The starting design was a helical minibinder of 66 residues, modeled against the strands and an adjoining loop of a PaaI family thioesterase from Erythrobacteraceae.

Target sequence: MSTRDGTLLPCPDQPGWQEWHVPGPFNRDILGRLLVRDAGDGTARTRIDPLPHMGNVAGYVHGGIISAFADVSLFAGPGILLGKDFAAATTIELSVQFVGAGSMDQPLEAIVSVLRETGRMIFIQGRIVQGDSPVAGFSGIVRKLSA

Starting binder sequence: SMTFFEMFVEKAEEFDDAIEGVDDPEERAEVIDEFLEDLMAEFDSDDPAEKAHAERISNALRRAEQ

Predicted starting complex, target first:
Amino acid sequence: MSTRDGTLLPCPDQPGWQEWHVPGPFNRDILGRLLVRDAGDGTARTRIDPLPHMGNVAGYVHGGIISAFADVSLFAGPGILLGKDFAAATTIELSVQFVGAGSMDQPLEAIVSVLRETGRMIFIQGRIVQGDSPVAGFSGIVRKLSA
Amino acid sequence: SMTFFEMFVEKAEEFDDAIEGVDDPEERAEVIDEFLEDLMAEFDSDDPAEKAHAERISNALRRAEQ
Repeated sequence: MSTRDGTLLPCPDQPGWQEWHVPGPFNRDILGRLLVRDAGDGTARTRIDPLPHMGNVAGYVHGGIISAFADVSLFAGPGILLGKDFAAATTIELSVQFVGAGSMDQPLEAIVSVLRETGRMIFIQGRIVQGDSPVAGFSGIVRKLSA
Repeated sequence: SMTFFEMFVEKAEEFDDAIEGVDDPEERAEVIDEFLEDLMAEFDSDDPAEKAHAERISNALRRAEQ
């Protein structure tokens, strides 16, 4: 399920990170806690820590988790970079290119850029990495809804 | 050469302006269709994956704004 809501919450146990909190069972039970920070170079960093249920049959992070992480990052990135809370926004397009296996033994991080914001839309590009190892590239379009 | 995603990013403000205040559903649909058809005609790619992506973006925009 694509997330349309999220807010920044303090995350004291992870210095330098905040939580991008999305209510509901998908984020609570499937994706887990999503962390976000401003990287200071015009990009955001998002992060999830792999959990045992996220593995595929080969013992790597399931592609569905990678896609869900990319999708939430379309909101969390602009959330911290632009101060958006996205209470009524929706993903209208997400493209993910899987380029490497995700290890279950270290955090997944995305490097997230806002390419453009208009009155109706935000255009986002990113890549998912573990250290220097590329895992995926992605792009997306978020439609902002009126309050 | 630019992908369709990149082309639409460059035209996104123009798109917003074109549909601003167009409230009649039939007129709004026509404005959206014309804009996207013109942009698709300008899009030049032999790559089937890029063509498919362009179609997905166009259809997503129609669903979101109509």

The binder's first helix laid Phe5, Phe8, Val9 and Ala12 against Phe123 of the target, while binder Asp16, Ile19 and Glu20 gathered at the target loop running from Thr118 to Arg120. The third helix placed His53 and Ile57 at target Glu93, Ala64 at target Ile92, and Leu61 and Glu65 at target Met121. Throughout, residues numbered above 66 belong to the target.

All structures and binding effects described here were computed, and none has been tested by experiment. Each design made one change to the incumbent, the best design up to that point.

Changing Asp16 to Tyr, in the first helix, was strongly disfavored by the calculation. The aspartate had hydrogen-bonded to Thr118 and to the backbone of Gly119 and Arg120, and had formed a salt bridge with Arg120. The variant could not be placed reliably on the target. A bulky, neutral ring probably could not replace a small carboxylate nestled against this loop.

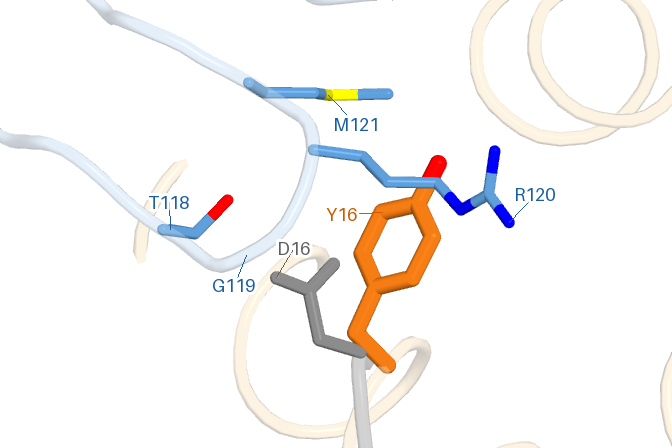
Asp16 to Tyr beside target Thr118, Gly119, Arg120 and Met121, with the old side chain in gray, the new one in orange and target residues in blue. Dashes in these pictures mark polar contacts in a single prediction; the description keeps to bonds found in a majority of the models.

With Glu20 changed to Lys, computed binding stayed about the same. This residue, in the loop after the first helix, gave up its salt bridge with target Arg120 and found no lasting partner. The Asp16 salt bridge also disappeared, suggesting that neither charge pair was essential. The starting design remained the incumbent.

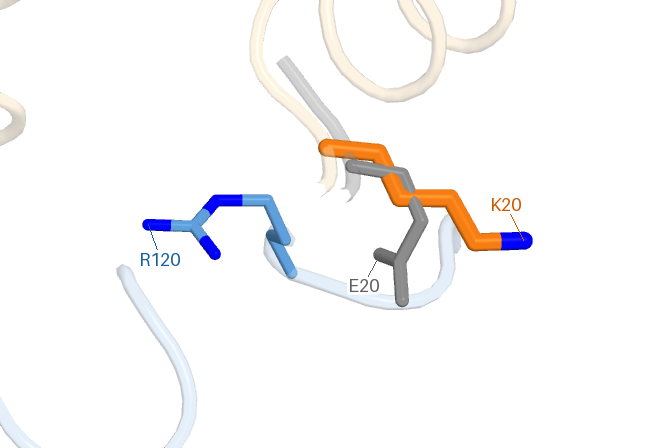
Glu20 to Lys, shown with target Arg120.

The design changing Ile19 to Asp ranked far worse. Isoleucine had packed against target Arg120 from the end of the first helix, and aspartate formed a salt bridge there instead. Meanwhile, Glu20 lost its own bridge and Ala64 left Ile92. The new charge pair apparently could not make up for a nonpolar side chain, which can lie along the aliphatic stem of an arginine.

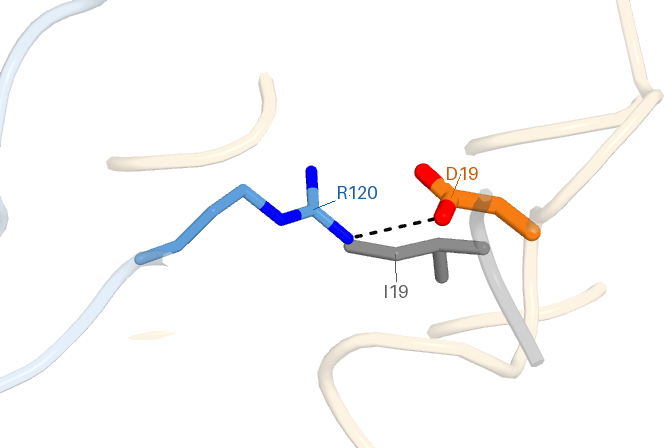
Ile19 to Asp next to Arg120 of the target.

Ala64 to Gly, near the end of the third helix, was predicted to destabilize the complex. The alanine methyl had rested on target Ile92, whereas glycine made a backbone hydrogen bond to Arg143. Both Leu61 and Glu65 also came away from Met121. Reduced packing and the low helix propensity of glycine may each have contributed.

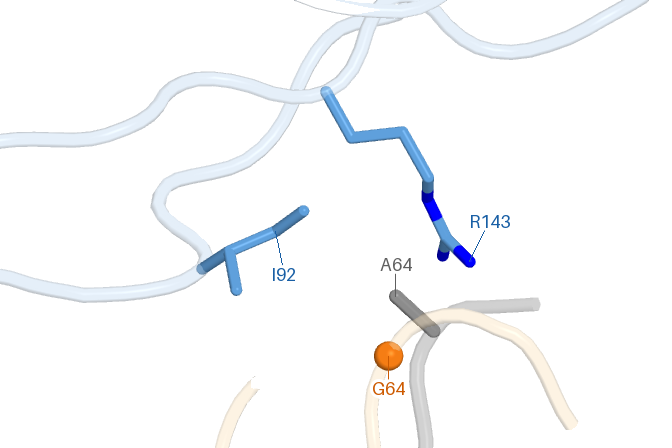
Ala64 to Gly, with target Ile92 and Arg143.

Computed binding fell sharply when Ile57 was changed to Leu. The isoleucine had packed against target Glu93 from the third helix, and the leucine design yielded no dependable binding arrangement. Since these side chains are isomers, the result pointed to shape, perhaps the branch close to the backbone, although the contacts did not establish a cause.

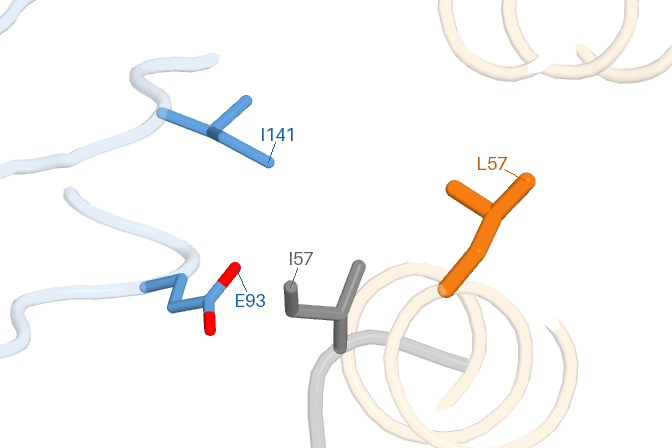
Ile57 to Leu near target Glu93 and Ile141.

Arg28 to Gln, in the second helix, underperformed by a wide margin in silico. The arginine had sat close to target Arg120, so removing its charge might have relieved repulsion, yet the position of the binder became uncertain. The interface contacts did not explain this. Arg28 may have helped to organize the binder's own acidic side chains.

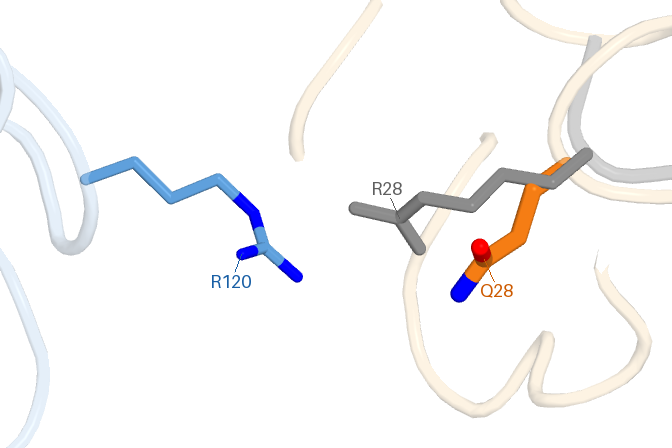
Arg28 to Gln near target Arg120, with the variant overlaid on the earlier design's pose.

Changing Glu65 to Asn left the ranking essentially unchanged, and the change was not kept. At the end of the third helix, glutamate had formed salt bridges with target Arg120 and Arg143 and packed against Met121. Asparagine only grazed the arginines, while Ala64 gained a backbone hydrogen bond to Arg143. The salt bridges thus seemed to offer little net benefit.

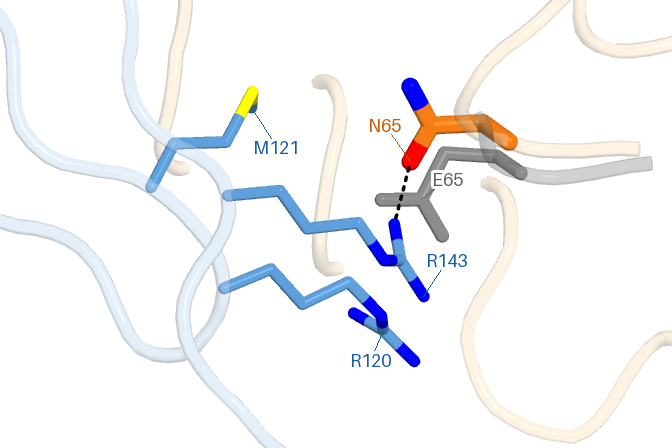
Glu65 to Asn among target Arg120, Met121 and Arg143.

The calculation disfavored Ile19 to Phe. Despite its size, the ring made only marginal contact with target Arg120, against which isoleucine had packed. Phe8 gained Ile141 and Arg56 paired with Glu93, but the Glu20 salt bridge and the packing of Leu61 and Glu65 on Met121 were lost. Hydrophobicity alone was evidently insufficient, perhaps because a rigid ring fitted poorly.

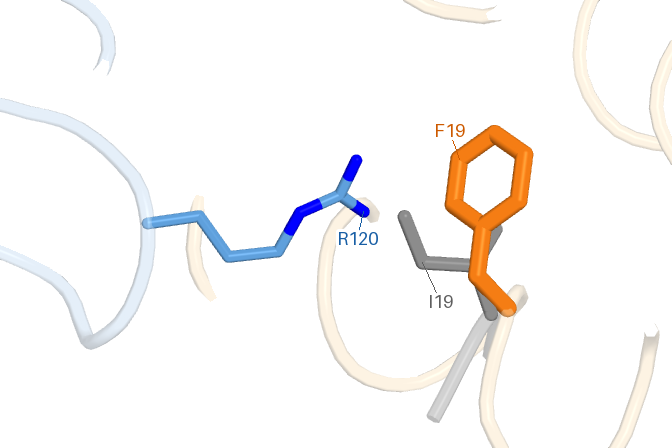
Ile19 to Phe beside target Arg120.

Ile57 to Met was predicted to destabilize the complex severely. As with leucine, a design that had packed this position against target Glu93 gave way to one with no well-defined placement. Methionine is nonpolar and flexible but unbranched, so the result was again consistent with a need for the particular shape of isoleucine.

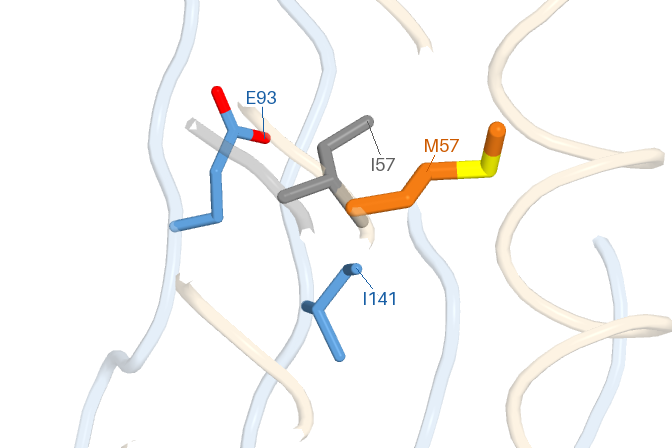
Ile57 to Met near target Glu93 and Ile141, with the variant superimposed on the earlier design's pose.

With Phe5 changed to Val, the design ranked far below the incumbent. Early in the first helix, the ring had spanned target Leu115, Phe123, Ser139 and Ile141. Valine retained Phe123 and Ile141 but no longer reached the others, and packing by Ala64 and Glu65 was also lost. The smaller side chain probably left this largely hydrophobic patch underfilled.

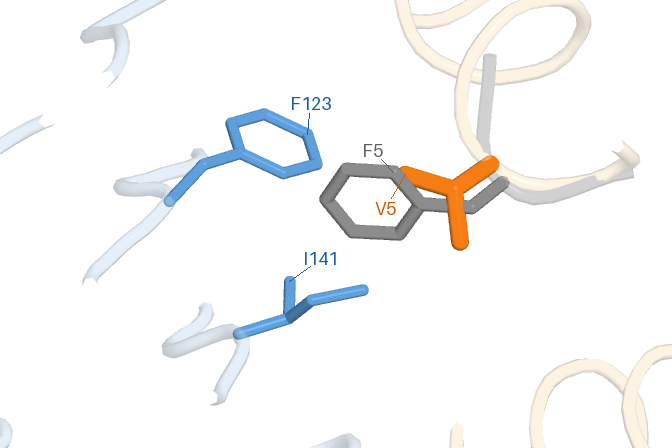
Phe5 to Val with target Phe123 and Ile141, the old binder being overlaid on the new pose.

Asp16 to Ser sent computed binding steeply down. The hydrogen bonds from aspartate to the Thr118 to Arg120 loop had no clear counterpart, as the variant could not be positioned with confidence. With both a large and a small replacement faring so poorly, bulk alone was an unlikely explanation. The loop appeared to need the carboxylate, which can accept several hydrogen bonds at once.

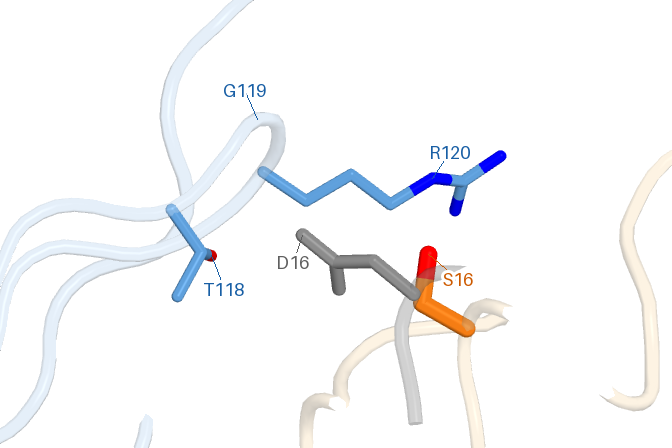
Asp16 to Ser at the target loop of Thr118, Gly119 and Arg120.

The design changing His53 to Arg, in the third helix, outperformed the incumbent in silico. Histidine had hydrogen-bonded to target Glu93 and packed against Ser95. Arginine packed against both, formed a salt bridge with Glu93 and reached Ser139 with a hydrogen bond. Arg56 also paired with Glu93, Phe5 gained Gly140 and Ile57 gained Ile141, although the Asp16 salt bridge and some packing by Ala64 and Glu65 lapsed. A long cationic side chain seemed to suit this acidic, polar patch, and the design became the incumbent.

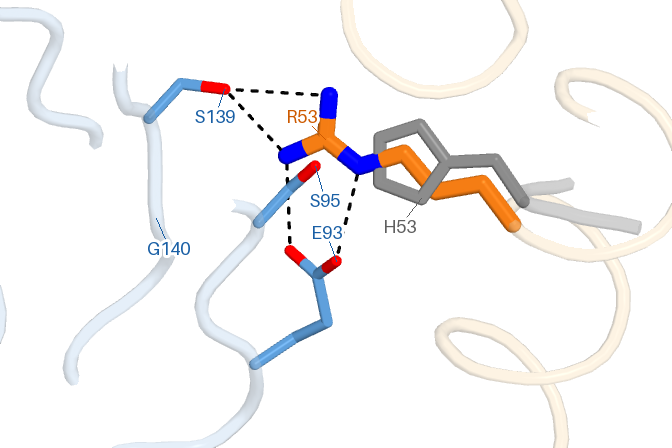
His53 to Arg with target Glu93, Ser95, Ser139 and Gly140.

On this new background, Ile19 to Met was about neutral in the calculation and was not carried forward. Methionine packed against target Arg120 as isoleucine had, while Phe15 gained contact with that arginine and Leu61 lost contact with Ile92. Taken with the aspartate and phenylalanine results, this suggested a preference for a nonpolar, nonaromatic side chain.

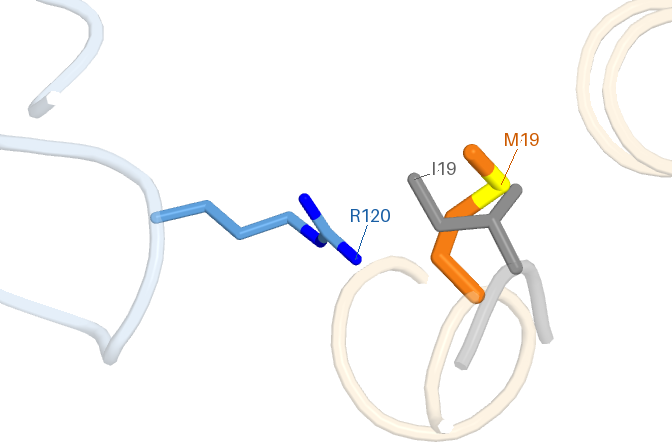
Ile19 to Met alongside target Arg120.

Computed binding went up when Glu65 was changed to Leu. In the incumbent, the glutamate had engaged only target Arg143, through packing and a salt bridge. Leucine packed against Arg120, Met121 and Arg143, while Asp16 recovered its salt bridge and Ala64 returned to Ile92. The methionine and the arginine stems apparently offered a nonpolar surface that neither glutamate nor asparagine had used well. Leu65 joined Arg53 in the incumbent.

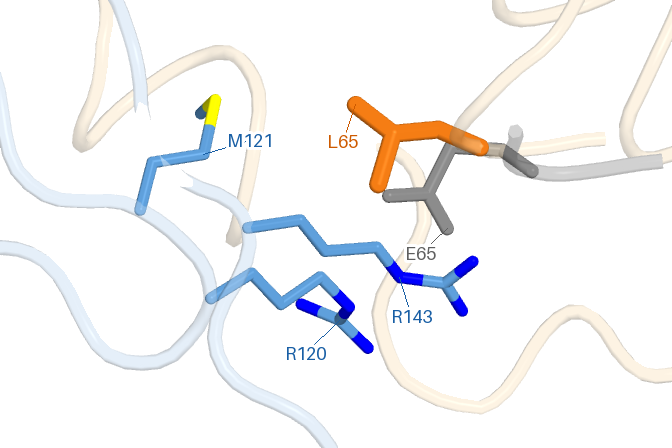
Glu65 to Leu with target Arg120, Met121 and Arg143.

Phe5 to His was heavily disfavored by the calculation. Phenylalanine had covered target Leu115, Phe123, Ser139, Gly140 and Ile141, but histidine held only Ile141, and the salt bridge from Arg56 to Glu93 was lost. Neither a polar ring nor the small, nonpolar valine had served here, implying that the site required size and hydrophobicity together.

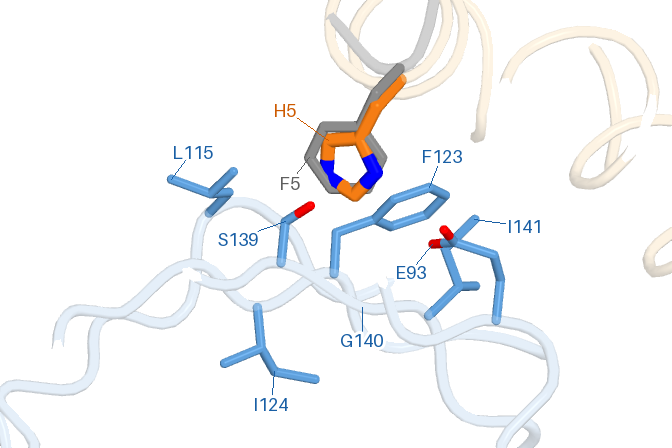
Phe5 to His among target residues including Leu115, Phe123, Ser139, Gly140 and Ile141.

Changing Leu65 to Phe was predicted to stabilize the complex. The ring preserved the packing of leucine against target Arg120, Met121 and Arg143 and extended it to Ile92, with no contact changes elsewhere. Broader nonpolar coverage was the likely reason, possibly helped by the attraction between aromatic rings and arginine cations. This design became the incumbent.

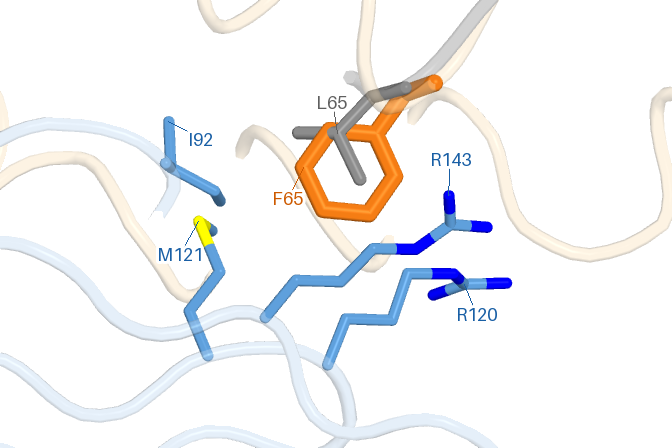
Leu65 to Phe amid target Ile92, Arg120, Met121 and Arg143.

Arg53 to Gln ranked worse than the incumbent. The shorter, neutral side chain only brushed target Ser95, giving up the salt bridge with Glu93 and the hydrogen bond to Ser139. Arg56 also parted from Glu93. As with the original histidine, polarity seemed a poor substitute for the reach and charge of arginine.

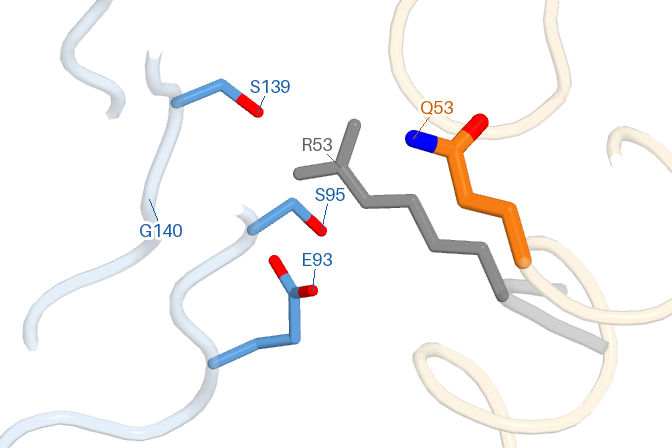
Arg53 to Gln near target Glu93, Ser95, Ser139 and Gly140.

Changing Glu13 to Asp made little difference to computed binding, so glutamate was retained. This first-helix position exchanged packing against target Thr118 for a salt bridge with Arg116. The two interactions may have been of similar value, or both may have been minor.

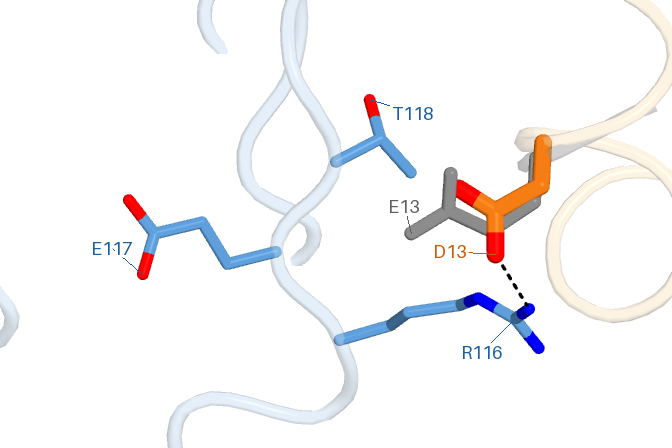
Glu13 to Asp beside target Arg116, Glu117 and Thr118.

The design changing Ile57 to Thr underperformed in silico and was not kept. Threonine still packed against target Glu93, but the neighboring salt bridge from Arg56 was lost. The drop was milder than those for leucine and methionine, although these had been tested on the starting design. Threonine shares the beta branch of isoleucine, which may have preserved the fit while supplying less nonpolar surface.

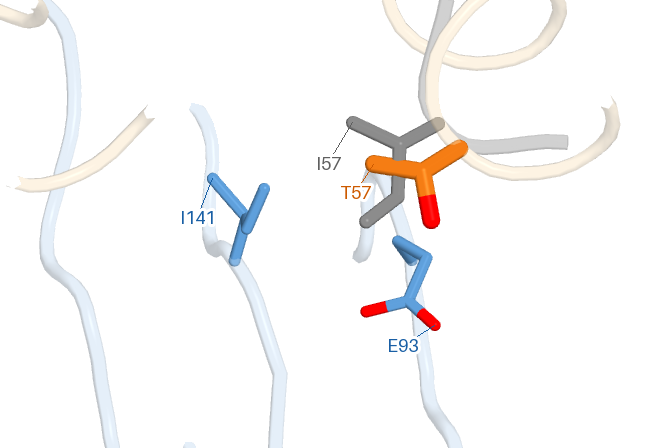
Ile57 to Thr with target Glu93 and Ile141.

The best design overall carried His53 to Arg and Glu65 to Phe, the latter reached by way of leucine. It ranked far better than the starting design, and its interface was predicted with confidence.

Final binder sequence: SMTFFEMFVEKAEEFDDAIEGVDDPEERAEVIDEFLEDLMAEFDSDDPAEKARAERISNALRRAFQ

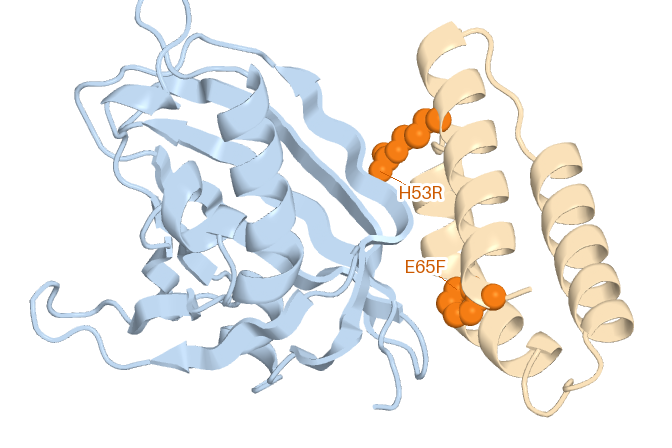
The whole final complex, with the target in pale blue, the binder in pale orange and the side chains that differ from the start as orange spheres.

For this target, the predictions favored large hydrophobic side chains at two sites: phenylalanine at binder position 5, over Leu115, Phe123 and Ile141, and phenylalanine ahead of leucine at position 65, against Ile92, Met121 and the stems of Arg120 and Arg143. They also favored two specific polar anchors, Asp16 hydrogen-bonded to the Thr118 to Arg120 loop and Arg53 reaching Glu93 and Ser139. In support, position 57 was best served by isoleucine, position 19 by isoleucine or methionine, and position 64 by alanine over glycine. Arg28 was worth retaining for reasons the contacts did not reveal, whereas positions 13 and 20 tolerated the changes tried.

The calculations argued against a smaller or more polar residue at position 5, loss of the carboxylate at 16 or the charge at 53, an acidic or aromatic residue at 19, and even conservative replacements at 57. They also gave little reason to pair every target arginine with an acid. At Arg120 and Arg143, nonpolar packing from positions 19 and 65 was predicted to serve the binder better than salt bridges from the same positions.